Biochemist: The target is (4S)-4-hydroxy-5-phosphonooxypentane-2,3-dione isomerase from Propionibacteriales: MITTVCNVHVTDNGIEAFRAASLANAEASRNEPGVTRFDLLQQVDDPTRFILYEEYVDEAATQAHKTTPHYLTWREAVAELMATPRVTYSFGDKL

The starting antibody Fv is: VH: QVELVQSGAEVKKPGESLKISCKGSGYNFTFFPLGWVRQAPGKGLEWMGIIIIIFDDTRYSPSFQGQVTISADKSISTAYLQWSSLKASDTAMYYCATGDDDKSALEYWGQGTLVTVSS VL: DIALTQPASVSGSPGQSITISCTGTSSTGKVLLDVSWYQQHPGKAPKLMIYDAKFRASGVSNRFSGSKSGNTASLTISGLQAEDEADYYCSSLLAWKTSFVFGGGTKLTVL

A model of the two together, with the target as the first chain:
């Protein structure tokens, strides 16, 4: 099992567009056979900050996700919305 | 350290076949797509294509579709660029490159392989 | 099918700022996506300077900055130094595929 935590910081004007694009991506991603969880989290005290919390059956599933039309659509939609570079951390099995 | 080490320079005649290599180390080779870039002498960079190594899924620039074969051997962390019949116009420097998925950019480059095709 | 156009050359004096443009054109209305900038010194492999139009790669001086407006990306080098003399290439990811296209390159001369 692979868990990824993607830390996102968007521009003030990008909040609504990021949320909409990321919700659509999350819905489609949950239909991928290798995806067991795909959540969009927004920080309570700073609405410009989000986490994409994702769980995959294995490493191959993480790469399969990045080849999907819904991921590529999301990448295009959010590219201009980033205030800082995204940072993704990957984790193994839950303890 | 991420490192891409390419095979040595080649001198060939038109019509000969050639396969050059790019060996990755210091990272999970299978996990990252790998691309090939051509640079003819005194000219600019040209994108040739990419392989999504884990799926053996190759995507070519239209200019290079049918002209070369891109492949990889996951067991030895090595990607390949191959011609069945070289032309004099294939004389160029060839680079392999890869990068972090979050950047969608070519952060790491091999040292290049010079291919010279002459009669 | 997007084509990237850069000026063939630009020049500047030490200490000046210069800007290199990269303009995308497409018969199908494609836009620039995931713009990157590469520096190449003679006989060397390219080096990533800027990714996602505006973020500096690790170890790149803050004299280098990038921006994008519409289908034009710009690389700006402030405080120009002799070692900045090189070829500079922009690239863009095609919006519907995982592949790149390069601009024709710009030779920067420091006079």
């Amino acid at each position: 099992m692979i868990t990824t935590v993607c830390n996102v910081h968007v521009t003030d004007n990008g909040i609504e567009a990021f949320r909409a694009a990321s919700l659509a991506n999350a819905e489609a991603s949950r239909n991928e056979p290798g995806v067991t969880r795909f959540d969009l989290l927004q920080q309570v005290d700073d609405p410009t900050r989000f986490i994409l919390y994702e769980e995959y059956v294995d490493e191959a599933a993480t790469q399969a996700h990045k080849t999907t039309p819904h991921y590529l659509t999301w990448r295009e939609a959010v590219a201009e919305l980033m205030a800082t570079p995204r940072v993704t951390y990957s984790f193994g099995d839950k303890l | 350290q991420v490192e891409l080490v390419q095979s040595g320079a080649e001198v060939k005649k038109p019509g000969e076949s050639l396969k050059i290599s790019c060996k990755g180390s210091g990272y999970n080779f299978t996990f990252f797509p790998l691309g090939w870039v051509r640079q003819a002498p005194g000219k600019g960079l040209e994108w040739m294509g990419i392989i999504i190594i884990i799926f053996d899924d190759t995507r070519y620039s239209p200019s290079f579709q049918g002209q070369v074969t891109i492949s990889a051997d996951k067991s030895i962390s090595t990607a390949y660029l191959q011609w069945s019949s070289l032309k004099a116009s294939d004389t160029a420097m060839y680079y392999c490159a890869t990068g972090d998925d979050d950047k969608s950019a070519l952060e790491y480059w091999g040292q290049g392989t010079l291919v010279t095709v002459s009669s | 099918d997007i084509a990237l156009t850069q000026p063939a050359s630009v020049s500047g004096s030490p200490g000046q700022s210069i800007t290199i443009s990269c303009t995308g054109t497409s018969s199908t209305g494609k836009v620039l996506l995931d713009v990157s900038w590469y520096q190449q010194h003679p006989g060397k492999a390219p080096k990533l300077m800027i990714y996602d139009a505006k973020f500096r790669a690790s170890g790149v001086s803050n004299r280098f900055s990038g921006s994008k407006s519409g289908n034009t990306a710009s690389l700006t080098i402030s405080g120009l130094q002799a070692e900045d003399e090189a070829d500079y290439y922009c690239s863009s990811l095609l919006a519907w595929k995982t592949s790149f296209v390069f601009g024709g390159g710009t030779k920067l001369t420091v006079l």

Structural biologist: All the structures and binding effects here are computed predictions, not experimental measurements.

Biochemist: Numbering each chain sequentially, heavy Ile54 in CDR-H2 rests against target Ala60 and Gln63. How does Ile54Thr fare compared with the start, our baseline?

Structural biologist: It is predicted to fare about equally, so isoleucine stays. Threonine touches the same residues, suggesting that a smaller, more polar branched side chain suffices.

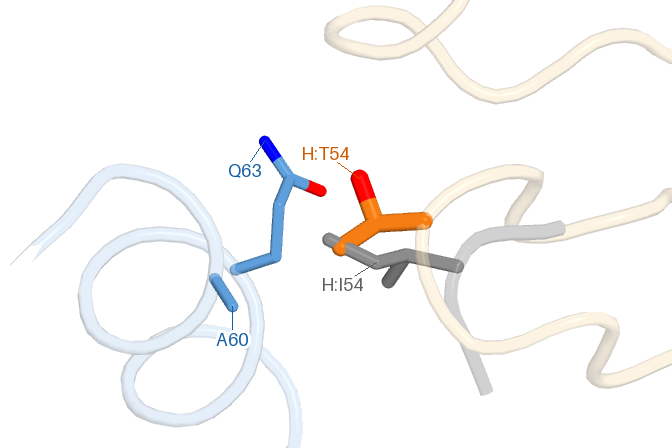
Heavy Ile54Thr, with the old side chain gray, the new one orange, and target Ala60 and Gln63 blue. The close-ups each come from a single predicted structure, whose polar contacts are dashed; only those that persist from model to model count as bonds in the text.

Biochemist: Next door, heavy Phe55 contacts target Gln63 and Ala64. Does Phe55Trp undermine what the baseline does well?

Structural biologist: Yes, predicted binding is far worse. The variant cannot be placed reliably, perhaps because the indole is too bulky against this helix.

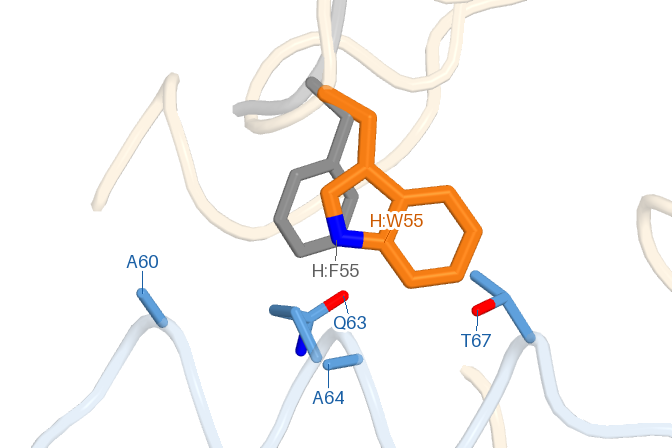
Heavy Phe55Trp laid onto the earlier pose, near target Ala60, Gln63, Ala64 and Thr67.

Biochemist: Light Phe55 in CDR-L2 lies along the target loop from Met82 to Pro85. Will Phe55Leu let the binder engage more strongly?

Structural biologist: No, far less strongly in the prediction. No dependable binding arrangement emerges; the loop may need the broad aromatic face that leucine lacks.

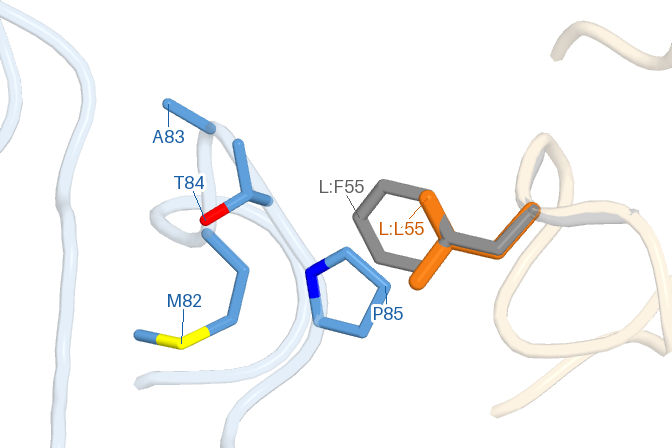
Light Phe55Leu laid onto the earlier pose, beside target Met82 through Pro85.

Biochemist: Back at heavy Ile54, against target Ala60 and Gln63, what would you anticipate from Ile54Val?

Structural biologist: Essentially no change in predicted binding, so the baseline stands. Valine keeps both contacts, and isoleucine's extra carbon seems dispensable.

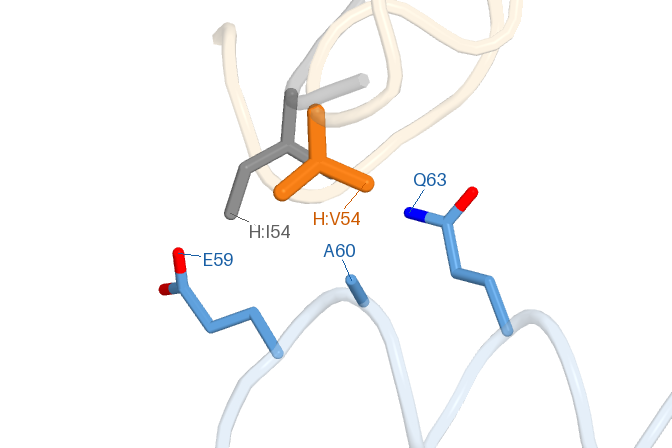
Heavy Ile54Val near target Glu59, Ala60 and Gln63, with the old binder laid onto the new pose.

Biochemist: Heavy Phe31 in CDR-H1 leans on target Glu59. Would Phe31Ser make the complex more or less stable?

Structural biologist: More stable, as modelled, and this becomes the baseline. Serine hydrogen-bonds to Glu59, and the heavy Thr30 backbone gains a bond to target Gln63. A hydroxyl probably suits the carboxylate better than a nonpolar ring does.

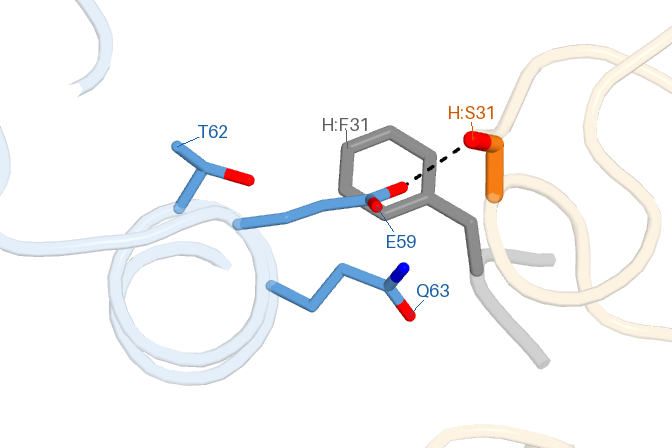
Heavy Phe31Ser with target Glu59, Thr62 and Gln63.

Biochemist: In this baseline, heavy Asp102 in CDR-H3 has a salt bridge with target Lys66, a hydrogen bond to Tyr71 and a backbone hydrogen bond to Arg75. Does Asp102Gly reduce binding?

Structural biologist: Yes, the predicted reduction is large, and the pose becomes uncertain. Glycine removes the carboxylate and may also loosen the loop.

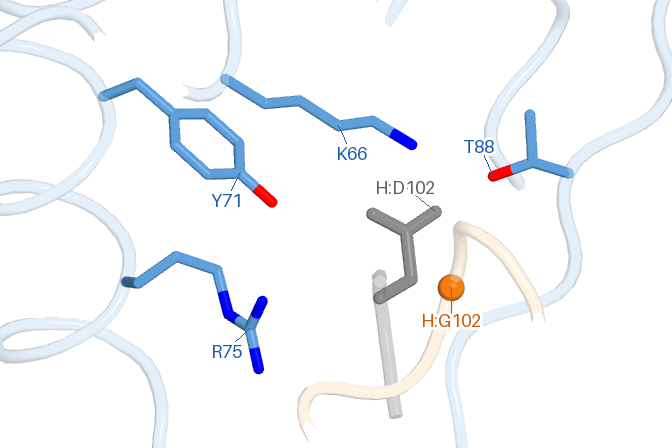
Heavy Asp102Gly with target Lys66, Tyr71, Arg75 and Thr88.

Biochemist: In the same loop, heavy Asp100 only grazes target Lys66. How does Asp100Asn fare?

Structural biologist: About equally, by prediction, so it isn't kept. Asparagine makes no lasting contact, while heavy Asp102 gains a hydrogen bond to the target Thr88 backbone. The charge at position 100 appears unnecessary.

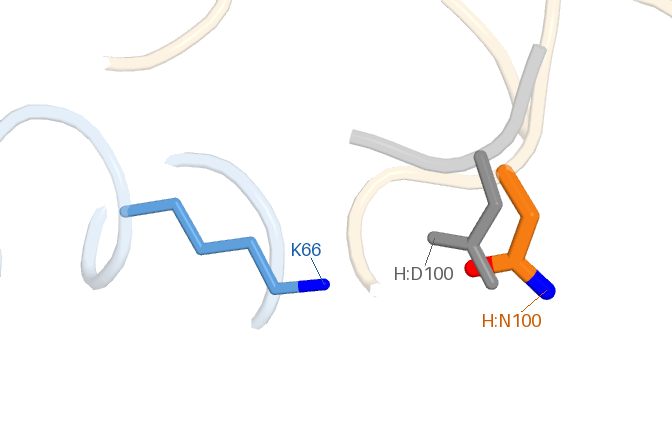
Heavy Asp100Asn with target Lys66.

Biochemist: Between those two, heavy Asp101 hydrogen-bonds through its backbone to target Arg75. Does Asp101Lys undermine the baseline?

Structural biologist: Yes, severely, according to the prediction, which yields no trustworthy pose. Lysine could make that backbone bond too, so I suspect repulsion from target Lys66 and Arg75.

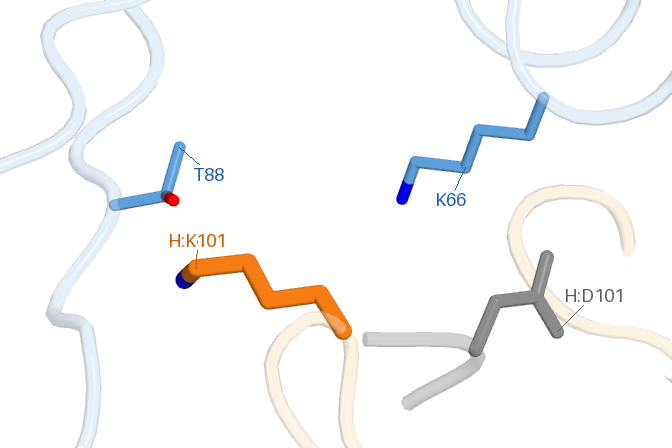
Heavy Asp101Lys laid onto the earlier pose, with target Lys66 and Thr88.

Biochemist: Heavy Ile54 now touches target Glu59, Ala60 and Gln63. Will Ile54Pro let the binder engage more strongly?

Structural biologist: No, it is expected to engage less strongly. Proline keeps Ala60 and Gln63 but loses Glu59. Target Gln63 trades its bond with heavy Thr30 for contacts with heavy Ser31 and Ile52, and heavy Asp102 bonds to the target Thr88 backbone. Since threonine and valine are tolerated, proline's constrained backbone may be the problem.

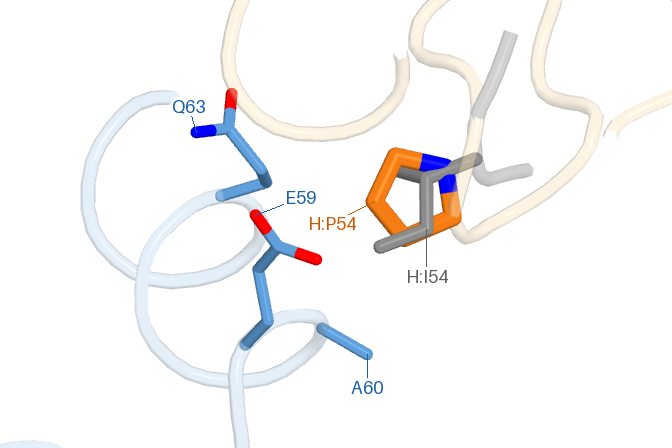
Heavy Ile54Pro with target Glu59, Ala60 and Gln63.

Biochemist: Light Trp96 in CDR-L3 sits against target Lys66 and Thr67. What would you anticipate from Trp96Leu?

Structural biologist: Essentially no change in computed binding, and tryptophan stays. Leucine meets target Leu72 instead, and that hydrophobic contact may offset the losses.

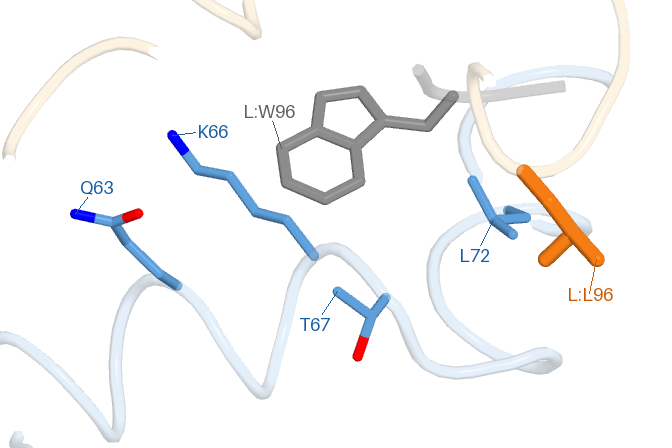
Light Trp96Leu with target Gln63, Lys66, Thr67 and Leu72.

Biochemist: Heavy Lys103 in CDR-H3 just brushes target Arg75. Would Lys103Phe leave the complex more or less stable?

Structural biologist: Far less stable, as modelled. Phenylalanine finds no consistent partner, and two backbone hydrogen bonds disappear: heavy Thr30 to target Gln63, and heavy Asp101 to target Arg75. The mutation may act indirectly, by disturbing how the loop sits.

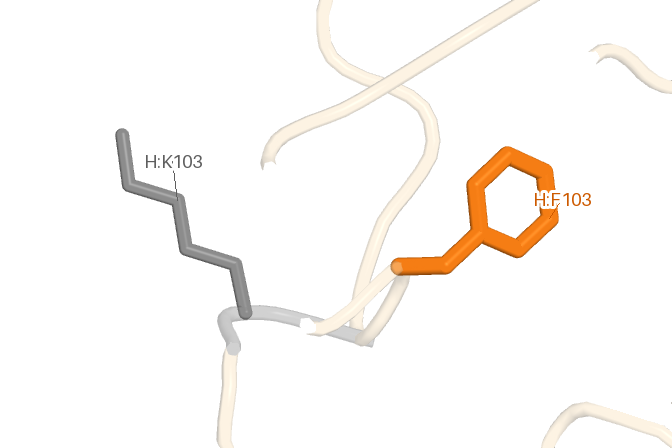
Heavy Lys103Phe, with the old binder laid onto the new pose and no target residue near enough to draw.

Biochemist: Returning to heavy Asp100 and its glancing contact with target Lys66, does Asp100Ser reduce binding?

Structural biologist: Yes, predicted binding drops. Serine has no persistent target contact. Heavy Asp102 loses its backbone bond to target Arg75, though it gains a bond to Thr88 and heavy Ser31 gains one to target Gln63. Given that asparagine is tolerated, side-chain shape may help support the loop.

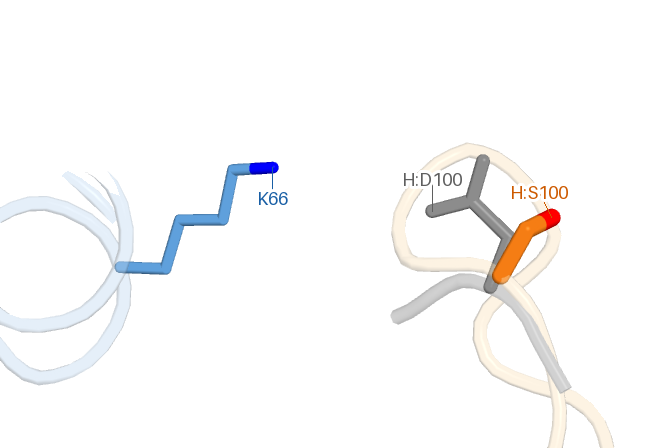
Heavy Asp100Ser with target Lys66.

Biochemist: Heavy Phe55 currently covers target Ala60, Gln63 and Ala64. How does Phe55Leu fare on this chain?

Structural biologist: It fares better in the prediction and joins the baseline. Leucine keeps those contacts, while target Gln63 gains packing from heavy Ile52 and a hydrogen bond from the heavy Ser31 backbone. Together with the tryptophan round, this suggests that less bulk lets the binder settle against the helix.

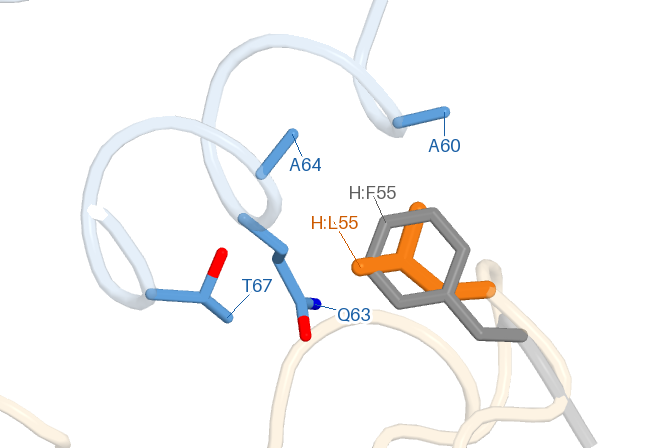
Heavy Phe55Leu with target Ala60, Gln63, Ala64 and Thr67.

Biochemist: Light Asp34 in CDR-L1 now scarcely reaches target Arg75 and Ala79. Does Asp34Phe undermine the baseline?

Structural biologist: No, it is predicted to build on it, and is carried forward. The ring packs against both residues, probably covering alanine's methyl and arginine's long side chain better. Heavy Asp102 gains a salt bridge with target Arg86 and light Trp96 reaches target Leu72, although heavy Ser31 loses its bond to target Gln63.

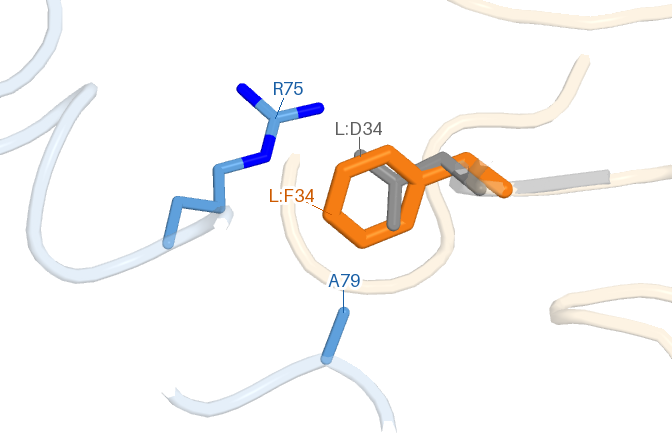
Light Asp34Phe with target Arg75 and Ala79.

Biochemist: Light Thr98 in CDR-L3 has no regular partner on the target. Will Thr98Phe let the binder engage more strongly?

Structural biologist: Yes, more strongly by prediction, so it is kept. Phenylalanine reaches target Thr67 and Leu72, plausibly burying more nonpolar surface. Light Trp96 exchanges target Lys66 for Pro69, heavy Ser31 regains its bond to target Gln63, and heavy Asp102 bonds to the target Thr88 backbone.

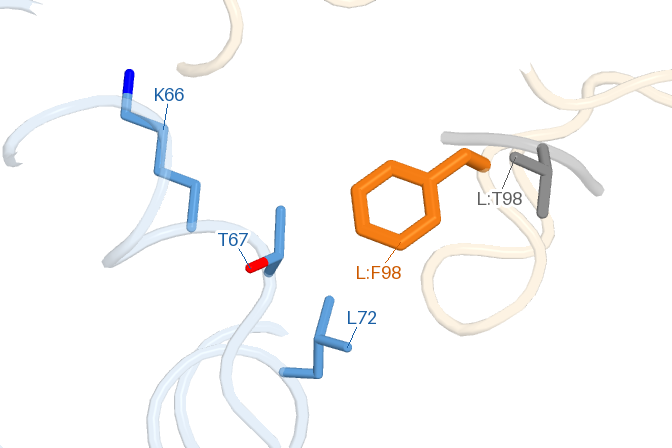
Light Thr98Phe with target Lys66, Thr67 and Leu72.

Biochemist: Which design comes out best overall?

Structural biologist: The one combining heavy Phe31Ser/Phe55Leu with light Asp34Phe/Thr98Phe. It is predicted to bind far better than the start, with a confidently modelled interface: VH: QVELVQSGAEVKKPGESLKISCKGSGYNFTSFPLGWVRQAPGKGLEWMGIIIIILDDTRYSPSFQGQVTISADKSISTAYLQWSSLKASDTAMYYCATGDDDKSALEYWGQGTLVTVSS VL: DIALTQPASVSGSPGQSITISCTGTSSTGKVLLFVSWYQQHPGKAPKLMIYDAKFRASGVSNRFSGSKSGNTASLTISGLQAEDEADYYCSSLLAWKFSFVFGGGTKLTVL

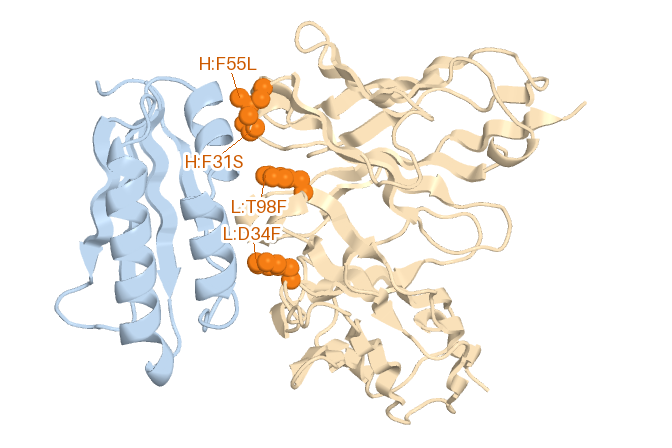
The final complex, with the target pale blue, the binder pale orange and side chains differing from the start as orange spheres.

Biochemist: So what does this target want from a binder?

Structural biologist: The predictions favor a small hydrogen-bonding residue at heavy 31, facing target Glu59, and moderately sized branched side chains at heavy 54 and 55, against target Ala60 and Gln63. They favor aspartates at heavy 101 and 102, which pair with target Lys66 and Arg86 in the final model.

On the light chain they favor aromatic rings: Phe34 over target Arg75 and Ala79, Phe55 along target Met82 to Pro85, and Phe98 against target Thr67 and Leu72. Light 96 accepts tryptophan or leucine in the round that compares them.

They argue against proline at heavy 54, tryptophan at heavy 55 and leucine at light 55. In CDR-H3, they disfavor serine at 100, lysine at 101, glycine at 102 and phenylalanine at 103, so even residues that hardly meet the target deserve care there.